The target was the hypervirulence associated protein TUDOR domain-containing protein from Actinomycetes, in a sequence that may cover just one domain. The binder was a nanobody (VHH) of 114 residues. None of the nanobodies described here was made or assayed, and all structures and binding outcomes are predictions.

Target sequence: MSITTNDTVEWNTSQGTTHGAAREKRTSPFTFEGQKFNASDDEPYWIVESDKTGAKAAHKESSLTKKK

Starting nanobody: QVQLVESGGGLVQVGGSLRLSCVVSGSDFSLHSIGWYRQAPGKRREMVADIFSFGSTNYAGSVKGRFTISRDNAKKTSYLQMNNVKPEDTGVYYCRLDADDAYWGQGTQVTVSS

Predicted starting complex, target first:
């Protein structure tokens, strides 16, 4: 169940389930929008983009559900 | 067969400038983050700077304001402009591509002399 660039994915927010695309994988630590994320080979993160708003967010790969 | 090749290293005097290049082949470079790391003798490899495919950058505090990372997607190349270099900047500089896996170059030596 691996996620590939531009896969359709879902993730949860306080407002409910959000849909979008997995845009960019990170396997090393990074800062995004002023917050630090400790990505690693064992805990990859994705920059995701909401279908509805176009907003980008960072989420653990393990927190994403691949659709289709 | 993803390959990353660093170049531009060498000897530079304290306070001087140097520009490193990393040419990437065998990948969809424009879709992936690329970063620069360095390792001094006897020390761990540390992040210096990275840049997302969409252009946002991150810097280690020790280089912020002195180093600038950039990318040219048409040339599949990342650059690290090193200004006002210090002795602690000495080390082997590696580029890293975060694609389907993490890929590393073989490194280029930067030596800062007083």
């Amino acid at each position: 169940m691996s996620i590939t660039t531009n896969d359709t994915v879902e993730w949860n927010t306080s407002q409910g389930t959000t849909h979008g695309a997995a845009r960019e994988k990170r396997t090393s630590p990074f800062t995004f929008e002023g917050q630090k994320f400790n990505a690693s080979d064992d805990e990859p993160y994705w920059i995701v983009e909401s279908d509805k708003t176009g907003a980008k967010a960072a989420h653990k790969e393990s927190s994403l559900t691949k659709k289709k | 067969q993803v390959q990353l090749v660093e170049s531009g290293g060498g000897l530079v005097q304290v306070g001087g400038s140097l520009r490193l290049s990393c040419v990437v082949s065998g990948s969809d470079f424009s879709l992936h983050s690329i970063g620069w790391y360095r390792q001094a003798p006897g020390k761990r490899r540390e992040m210096v700077a990275d840049i997302f495919s969409f252009g946002s950058t991150n810097y280690a505090g020790s280089v912020k304001g002195r180093f600038t990372i950039s990318r040219d997607n048409a040339k599949k190349t990342s650059y690290l402009q090193m200004n006002n270099v210090k002795p602690e900047d000495t080390g082997v500089y590696y580029c890293r591509l975060d694609a389907d896996d993490a890929y590393w170059g073989q490194g280029t030596q930067v030596t800062v002399s007083s």

The site lay on target strand residues R23 to R26, F30 to F32, I47 and K56, together with loop residues T5, T27, S28 and D41. Numbering runs sequentially along each chain and follows no antibody scheme.

In the starting model, binder S33 in CDR1 and S53 in CDR2 hydrogen-bonded to target E24, while binder F52 and F54 covered a hydrophobic patch around target F32 and I47. Binder D50 in CDR2 and D98 in CDR3 both formed salt bridges with target R26. This design was the first incumbent, meaning the best design so far, on which each variant was built and against which it was judged.

Variant 1 carried N58→T and A102→Y, and its predicted affinity decreased relative to the incumbent. Binder N58 in CDR2 had rested against target T31 and hydrogen-bonded to its backbone, while binder A102 in CDR3 had only grazed target T27 and D41. The variant could not be placed reliably on the target. Threonine may have been too short for the hydrogen bond, or tyrosine too bulky for its surroundings, but the effects could not be separated.

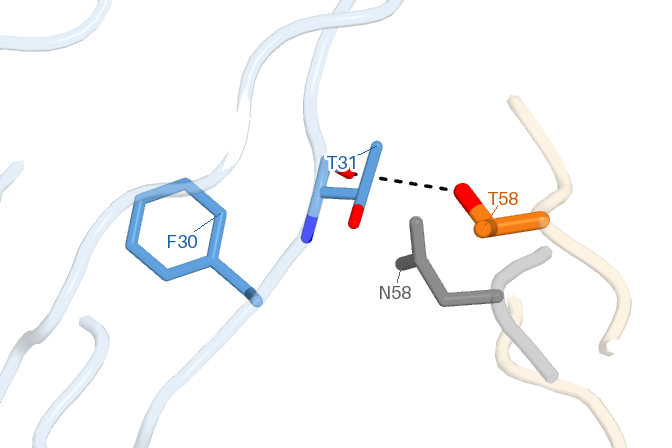
Binder edit N58→T beside target F30 and T31, with the old side chain in gray, the new one in orange and target residues in blue. Dashes in these pictures mark polar contacts in a single prediction; some don't hold up in repeat predictions, and the text doesn't count them.

With D50→Y in place, variant 2 was predicted to underperform the incumbent. The binder's aspartate had paired with target R26, and no dependable binding geometry emerged with tyrosine. Trading a compact negative charge for a large neutral ring probably deprived the arginine of a useful partner.

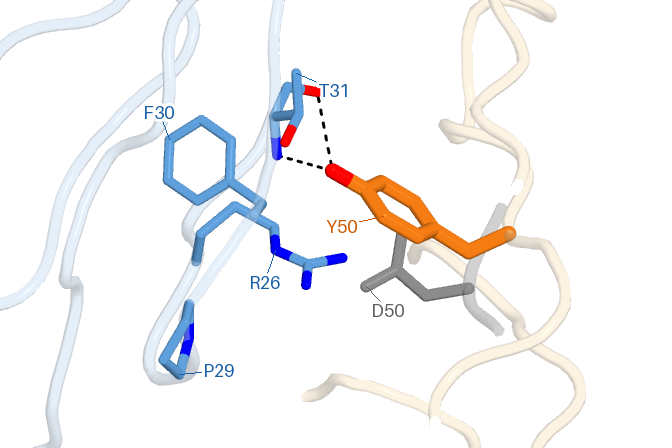
Binder edit D50→Y with target R26, P29, F30 and T31.

Variant 3 put D50→E and S53→G on the binder: computed binding was far down against the incumbent. Its pose was too uncertain to read. Glutamate kept the charge facing target R26 but lengthened its reach, while glycine removed a hydroxyl that had bonded to target E24 and may have loosened CDR2. Either edit could have contributed.

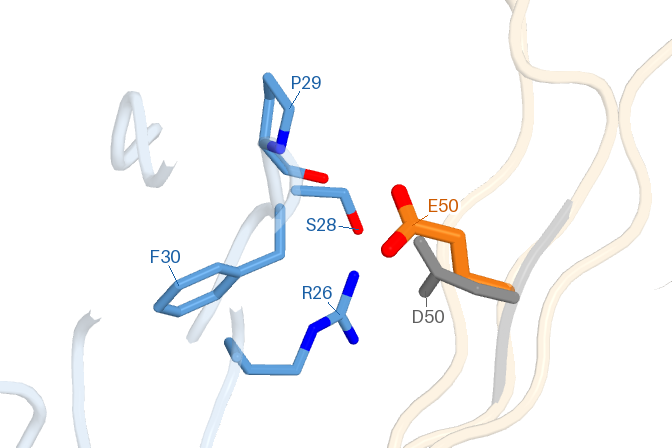
Binder edit D50→E, laid onto the incumbent's pose, near target R26, S28, P29 and F30.

With D50→Y and F54→A in variant 4, modelled binding went down sharply. Binder F54 had lain against target F32, I47 and K56, a surface that alanine's methyl group could hardly cover. There was no trustworthy complex to inspect, but the result was worse than for D50→Y alone, which suggested that the ring at position 54 mattered in its own right.

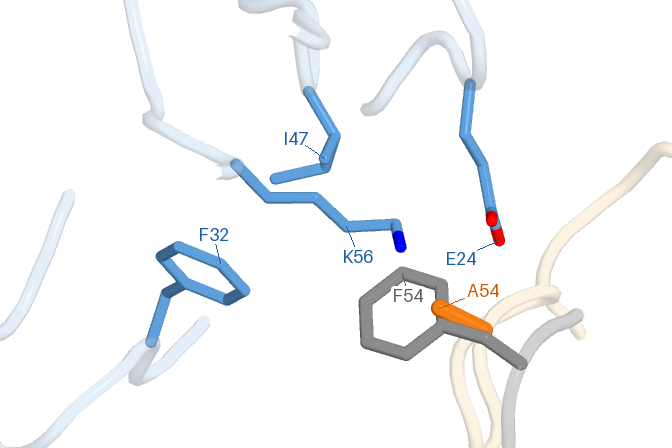
Binder edit F54→A, superposed on the incumbent's pose, with target E24, F32, I47 and K56.

S33→N and S53→D rendered variant 5 a much less potent binder in the prediction. Both serines had held target E24 through backbone and side-chain hydrogen bonds, and binder S33 had also leaned on target R26. The new contacts could not be established. An aspartate next to the target's glutamate would plausibly repel it, and asparagine may have crowded the close approach of the backbone.

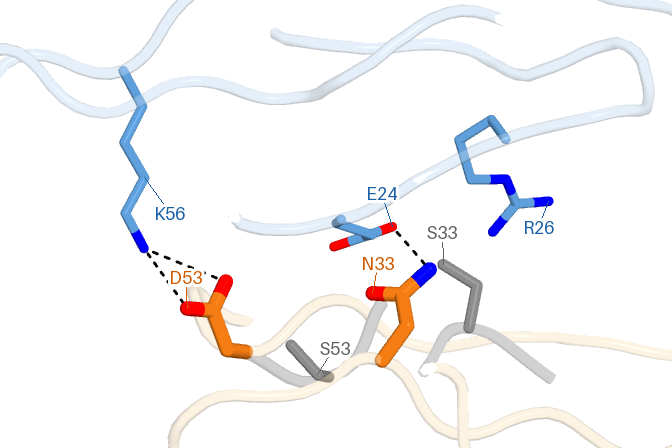
Binder edits S33→N and S53→D with target E24, R26 and K56.

N58→H and R96→K made variant 6 inferior to the incumbent in expected binding. Binder R96, at the base of CDR3, had hydrogen-bonded to target T27 and formed a salt bridge with target D41. Lysine retains the charge but lacks arginine's broad array of hydrogen-bond donors, and histidine might not reproduce the bond from binder N58 to target T31. With no settled pose, neither explanation could be checked.

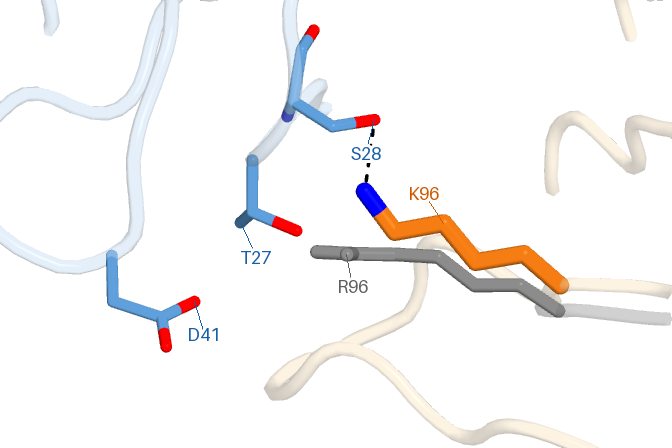
Binder edit R96→K near target T27, S28 and D41.

Following D50→Y and R96→H in variant 7, predicted affinity fell below the incumbent's. The edits removed the binder's charged partners for target R26 and D41, and the nanobody's placement was uncertain. D50→Y alone had produced a similar decline, so this pairing said little about histidine at position 96.

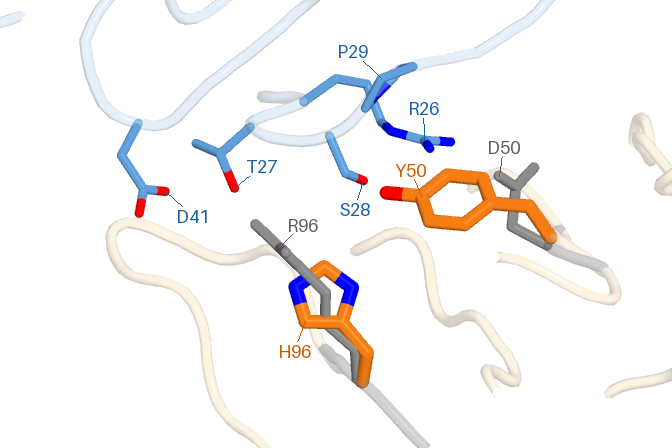
Binder edits D50→Y and R96→H, laid onto the incumbent's pose, with target R26, T27, S28, P29 and D41.

With D100→E, variant 8 appeared to match the incumbent in computed binding. Binder D100 in CDR3 had only brushed target K25, and the glutamate found no consistent partner, although binder D98 now lay against target R26. A conservative swap at the rim seemed to matter little, and the starting design remained the incumbent.

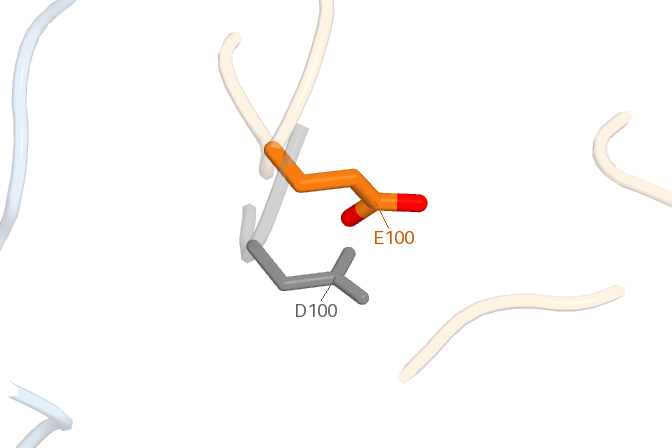
Binder edit D100→E, with no target residue near enough to be drawn.

Variant 9 combined N58→H and R96→H: predicted binding was far up against the incumbent. Binder H58 still rested on target T31, without the backbone hydrogen bond. Binder H96 gave up the arginine's bonds to target T27 and D41 and merely skimmed target S28, which also lost its hydrogen bond to binder framework residue Y37. In exchange, binder D98 settled against target R26 and bonded to the backbone of target S28, and binder S33 gained a hydrogen bond to target R26.

This variant differed from variant 6 only at position 96, so histidine was clearly preferred to lysine there when H58 was present. A shorter, largely neutral residue may have let binder D98 seat better on the target loop, although H96 had not rescued D50→Y. The separate contribution of H58 was unknown. Both edits were carried forward in the new incumbent.

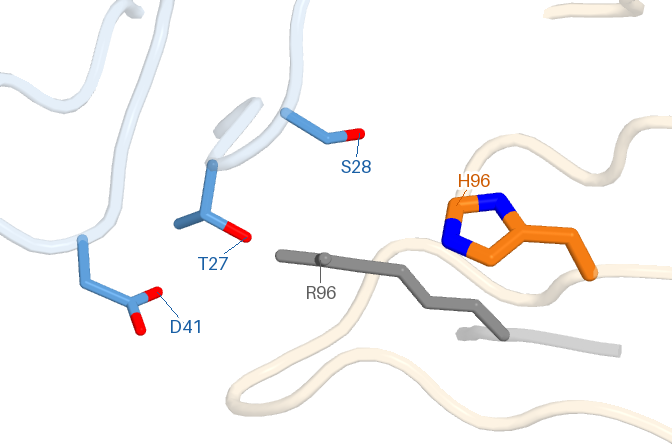
Binder edit R96→H near target T27, S28 and D41.

When variant 10 introduced D50→N, modelled binding went down. The salt bridge to target R26 dwindled to a marginal contact, and binder F52 no longer lay against that arginine. Since asparagine is almost the same size as aspartate, this single edit pointed to the negative charge as the useful feature of position 50.

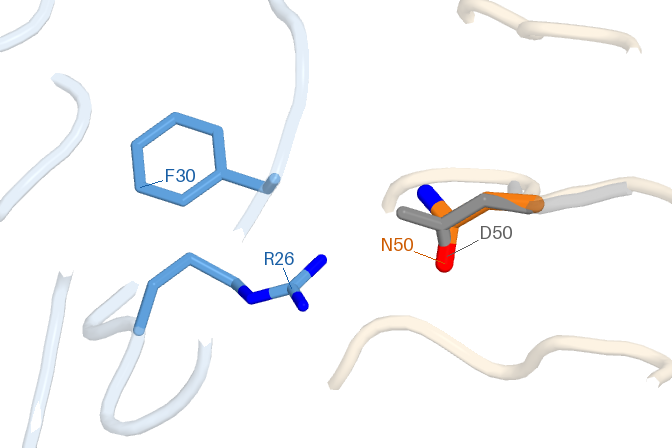
Binder edit D50→N with target R26 and F30.

F54→L and D98→K left variant 11 with far lower predicted binding potency. Binder D98 had paired with target R26 and hydrogen-bonded to the backbones and side chains of target T27 and S28. Lysine would bring a positive charge up to the arginine, while leucine would offer less flat surface than phenylalanine to target F32 and I47. No reliable pose was found, and the loss could not be apportioned.

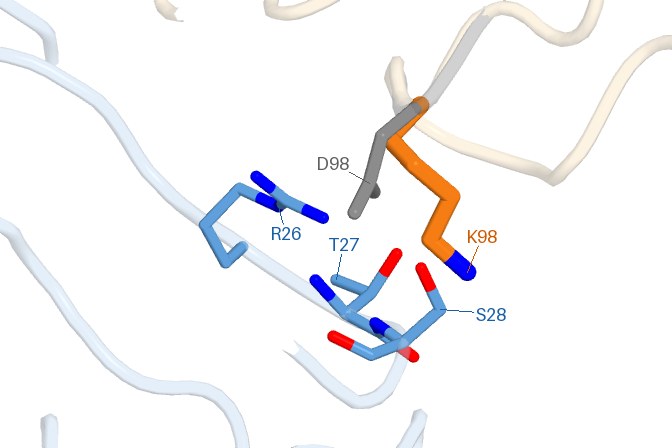
Binder edit D98→K, superposed on the incumbent's pose, with target R26, T27 and S28.

In terms of computed binding, F54→W and A99→E made variant 12 inferior to the incumbent. The tryptophan kept the contacts with target F32, I47 and K56 and also reached target E24. Binder E99 in CDR3 preserved the alanine's backbone hydrogen bond to target T27, and binder D100 gained a salt bridge to target K25. However, binder D98 lost its bond to the backbone of target S28. A small shift in CDR3 may have outweighed the gains, but the contacts did not clearly explain the result.

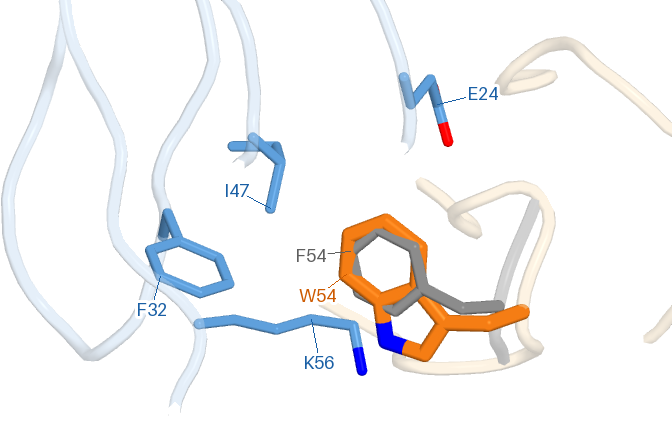
Binder edit F54→W among target E24, F32, I47 and K56.

After S33→G and D50→E in variant 13, predicted affinity increased over the incumbent's. Binder G33 kept the backbone hydrogen bond to target E24 while shedding the serine's side-chain contacts with target E24 and R26. Binder E50 maintained the salt bridge to target R26 and extended to target F30 and the backbone of T31, while binder F52 lost contact with the arginine. The gain could have come from glutamate's reach or from the room that glycine freed. Both edits passed into the new incumbent.

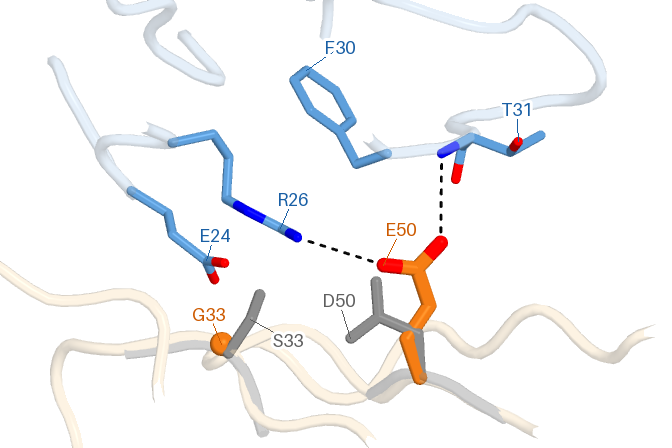
Binder edits D50→E and S33→G with target E24, R26, F30 and T31.

With H58→Q in place, variant 14 was expected to bind less well than the incumbent. Glutamine lay against target T31 as histidine had, but binder E50 lost its contact with target F30 and its bond to the backbone of target T31. The rigid ring may have supported this edge of the interface better than a flexible amide did.

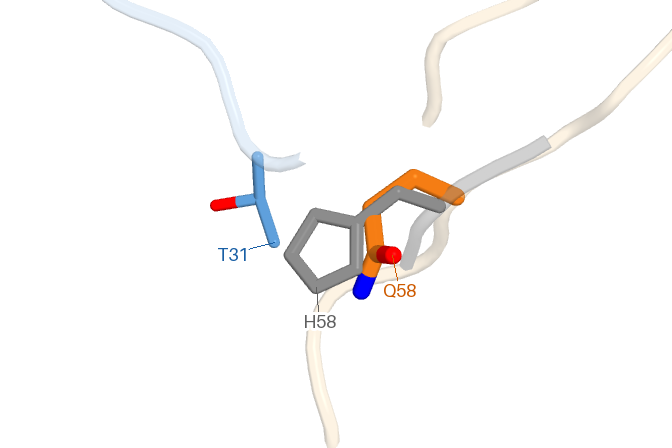
Binder edit H58→Q beside target T31.

Variant 15 carried F54→Y and D98→N: modelled binding was far down against the incumbent. Binder Y54 still touched target I47 and K56 but no longer F32. Binder N98 retained most of the aspartate's contacts, yet lost the salt bridge to target R26 and the bond to the side chain of target S28. Binder A99 also lost its backbone bond to target T27, although binder F52 regained target R26. Poorer hydrophobic coverage and a weaker CDR3 network were both plausible causes.

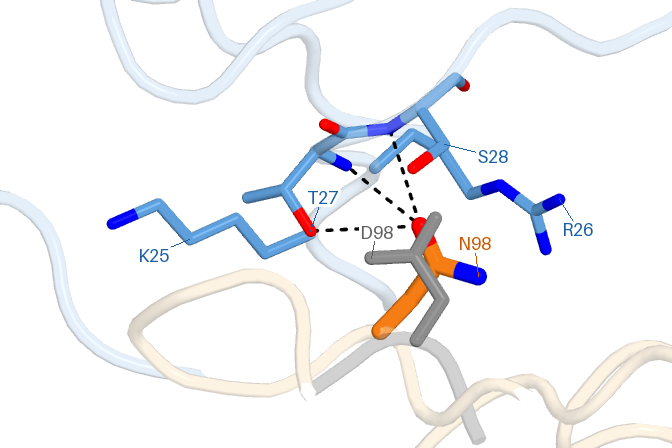
Binder edit D98→N with target K25, R26, T27 and S28.

With F52→I and H58→N in variant 16, predicted binding dropped steeply. Binder F52 had spread across target E24, F30, F32 and I47, and a branched isoleucine would probably fit that surface less well than a flat ring. The other edit restored the starting residue opposite target T31. The model gave no dependable arrangement, and neither edit was isolated.

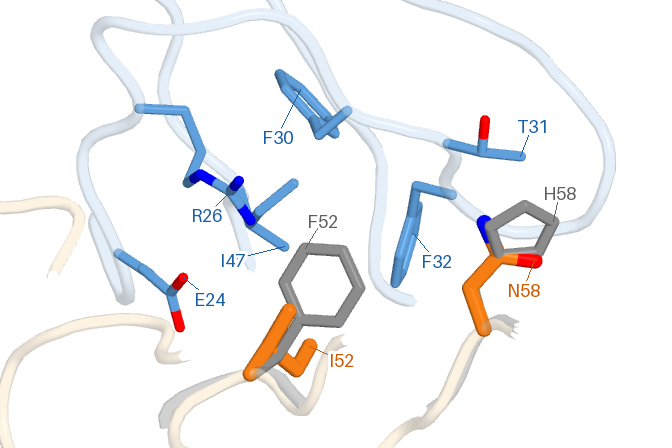
Binder edits F52→I and H58→N, laid onto the incumbent's pose, with target E24, R26, F30, T31, F32 and I47.

F52→R and S53→Y rendered variant 17 much less potent at binding, as computed. Arginine would place a charge on the target's hydrophobic patch close to target R26, and tyrosine would be unlikely to reproduce the serine's short-range bond to target E24. These remained chemical inferences because the complex could not be modelled with confidence.

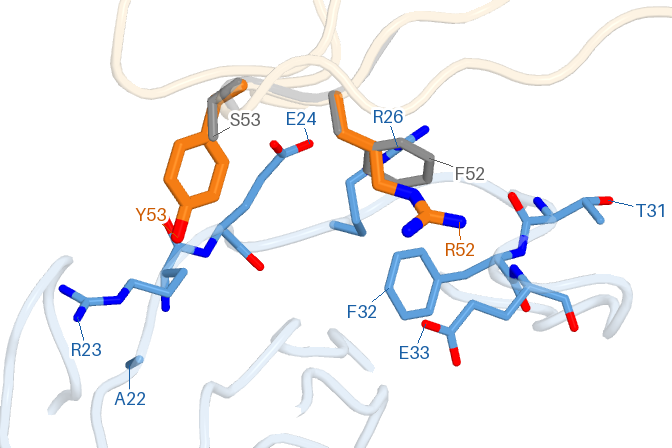
Binder edits F52→R and S53→Y with target residues including R23, E24, R26, T31 and F32.

L31→R and F54→L made variant 18 far inferior to the incumbent in predicted binding. Binder L31 in CDR1 had nestled against target T5, and arginine replaced it with a long, charged chain. No clear pose emerged. Leucine at position 54 had now appeared in two large losses, consistent with a preference for phenylalanine, though each time another edit accompanied it.

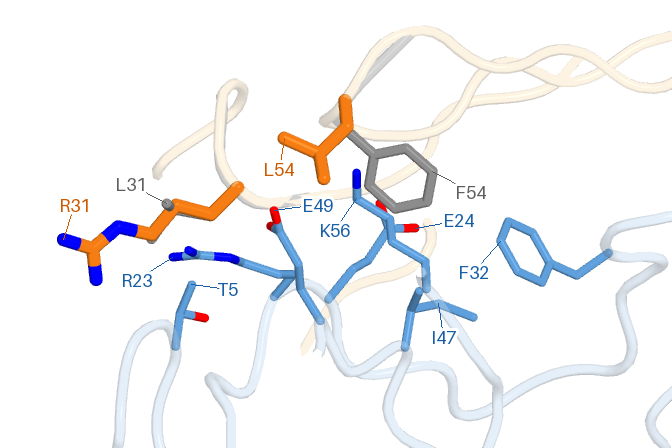
Binder edits F54→L and L31→R with target residues including T5, E24, F32, I47 and K56.

Following E50→D in variant 19, predicted affinity increased relative to the incumbent. The aspartate kept the salt bridge to target R26 and gave up the glutamate's contacts with target F30 and T31. Binder F52 again lay against target R26 and binder D100 paired with target K25, while binder D98 lost its salt bridge to the arginine. The shorter acid may have positioned target R26 better against the binder's ring. The edit was kept, and because this design differed from variant 9 only by S33→G, the earlier gain in variant 13 was most likely due to the glycine.

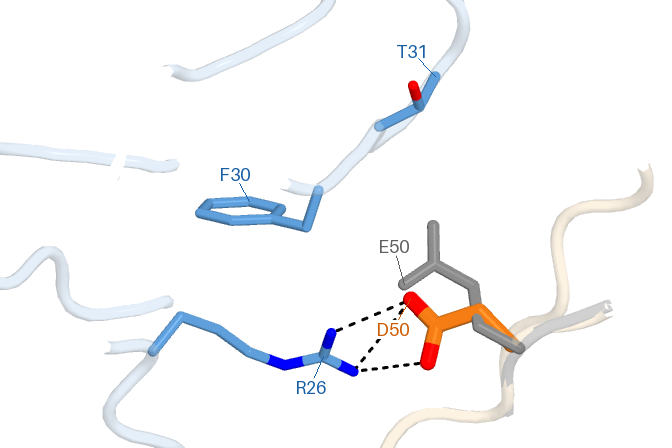
Binder edit E50→D with target R26, F30 and T31.

Variant 19 was the best design overall, carrying S33→G, N58→H and R96→H relative to the start. It was predicted to bind far better than the starting nanobody, and its interface was modelled with confidence.

Final nanobody: QVQLVESGGGLVQVGGSLRLSCVVSGSDFSLHGIGWYRQAPGKRREMVADIFSFGSTHYAGSVKGRFTISRDNAKKTSYLQMNNVKPEDTGVYYCHLDADDAYWGQGTQVTVSS

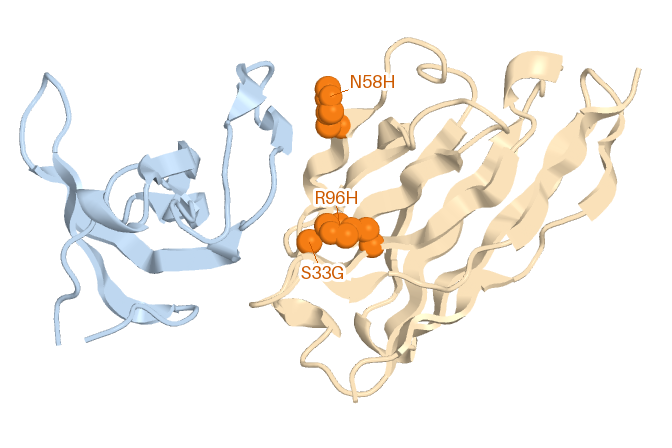
The whole final complex, with the target in pale blue, the binder in pale orange and the side chains that differ from the start as orange spheres.

Taken together, the predictions favored a binder that surrounded target R26 and covered the neighboring hydrophobic patch. Binder position 50 did best with an acid, and with aspartate over glutamate. Phenylalanines at binder positions 52 and 54 covered target F30, F32 and I47 between them, and binder D98 held target T27 and S28 through hydrogen bonds, supported by the backbone of binder A99. Target E24 was best met by glycine at binder position 33 and serine at 53. Histidine was favored at binder positions 58 and 96, while binder L31 and D100 made rim contacts with target T5 and K25.

The predictions disfavored neutralizing position 50 or putting glutamine at 58, and lysine at 96 fared much worse than histidine. They also went against variants that replaced either phenylalanine, removed or reversed the charge at 98, or brought bulk or an acid next to target E24, although that evidence came from paired edits. Additional contacts were an unreliable guide, since each gain in predicted binding included a change to a smaller side chain that made fewer contacts of its own.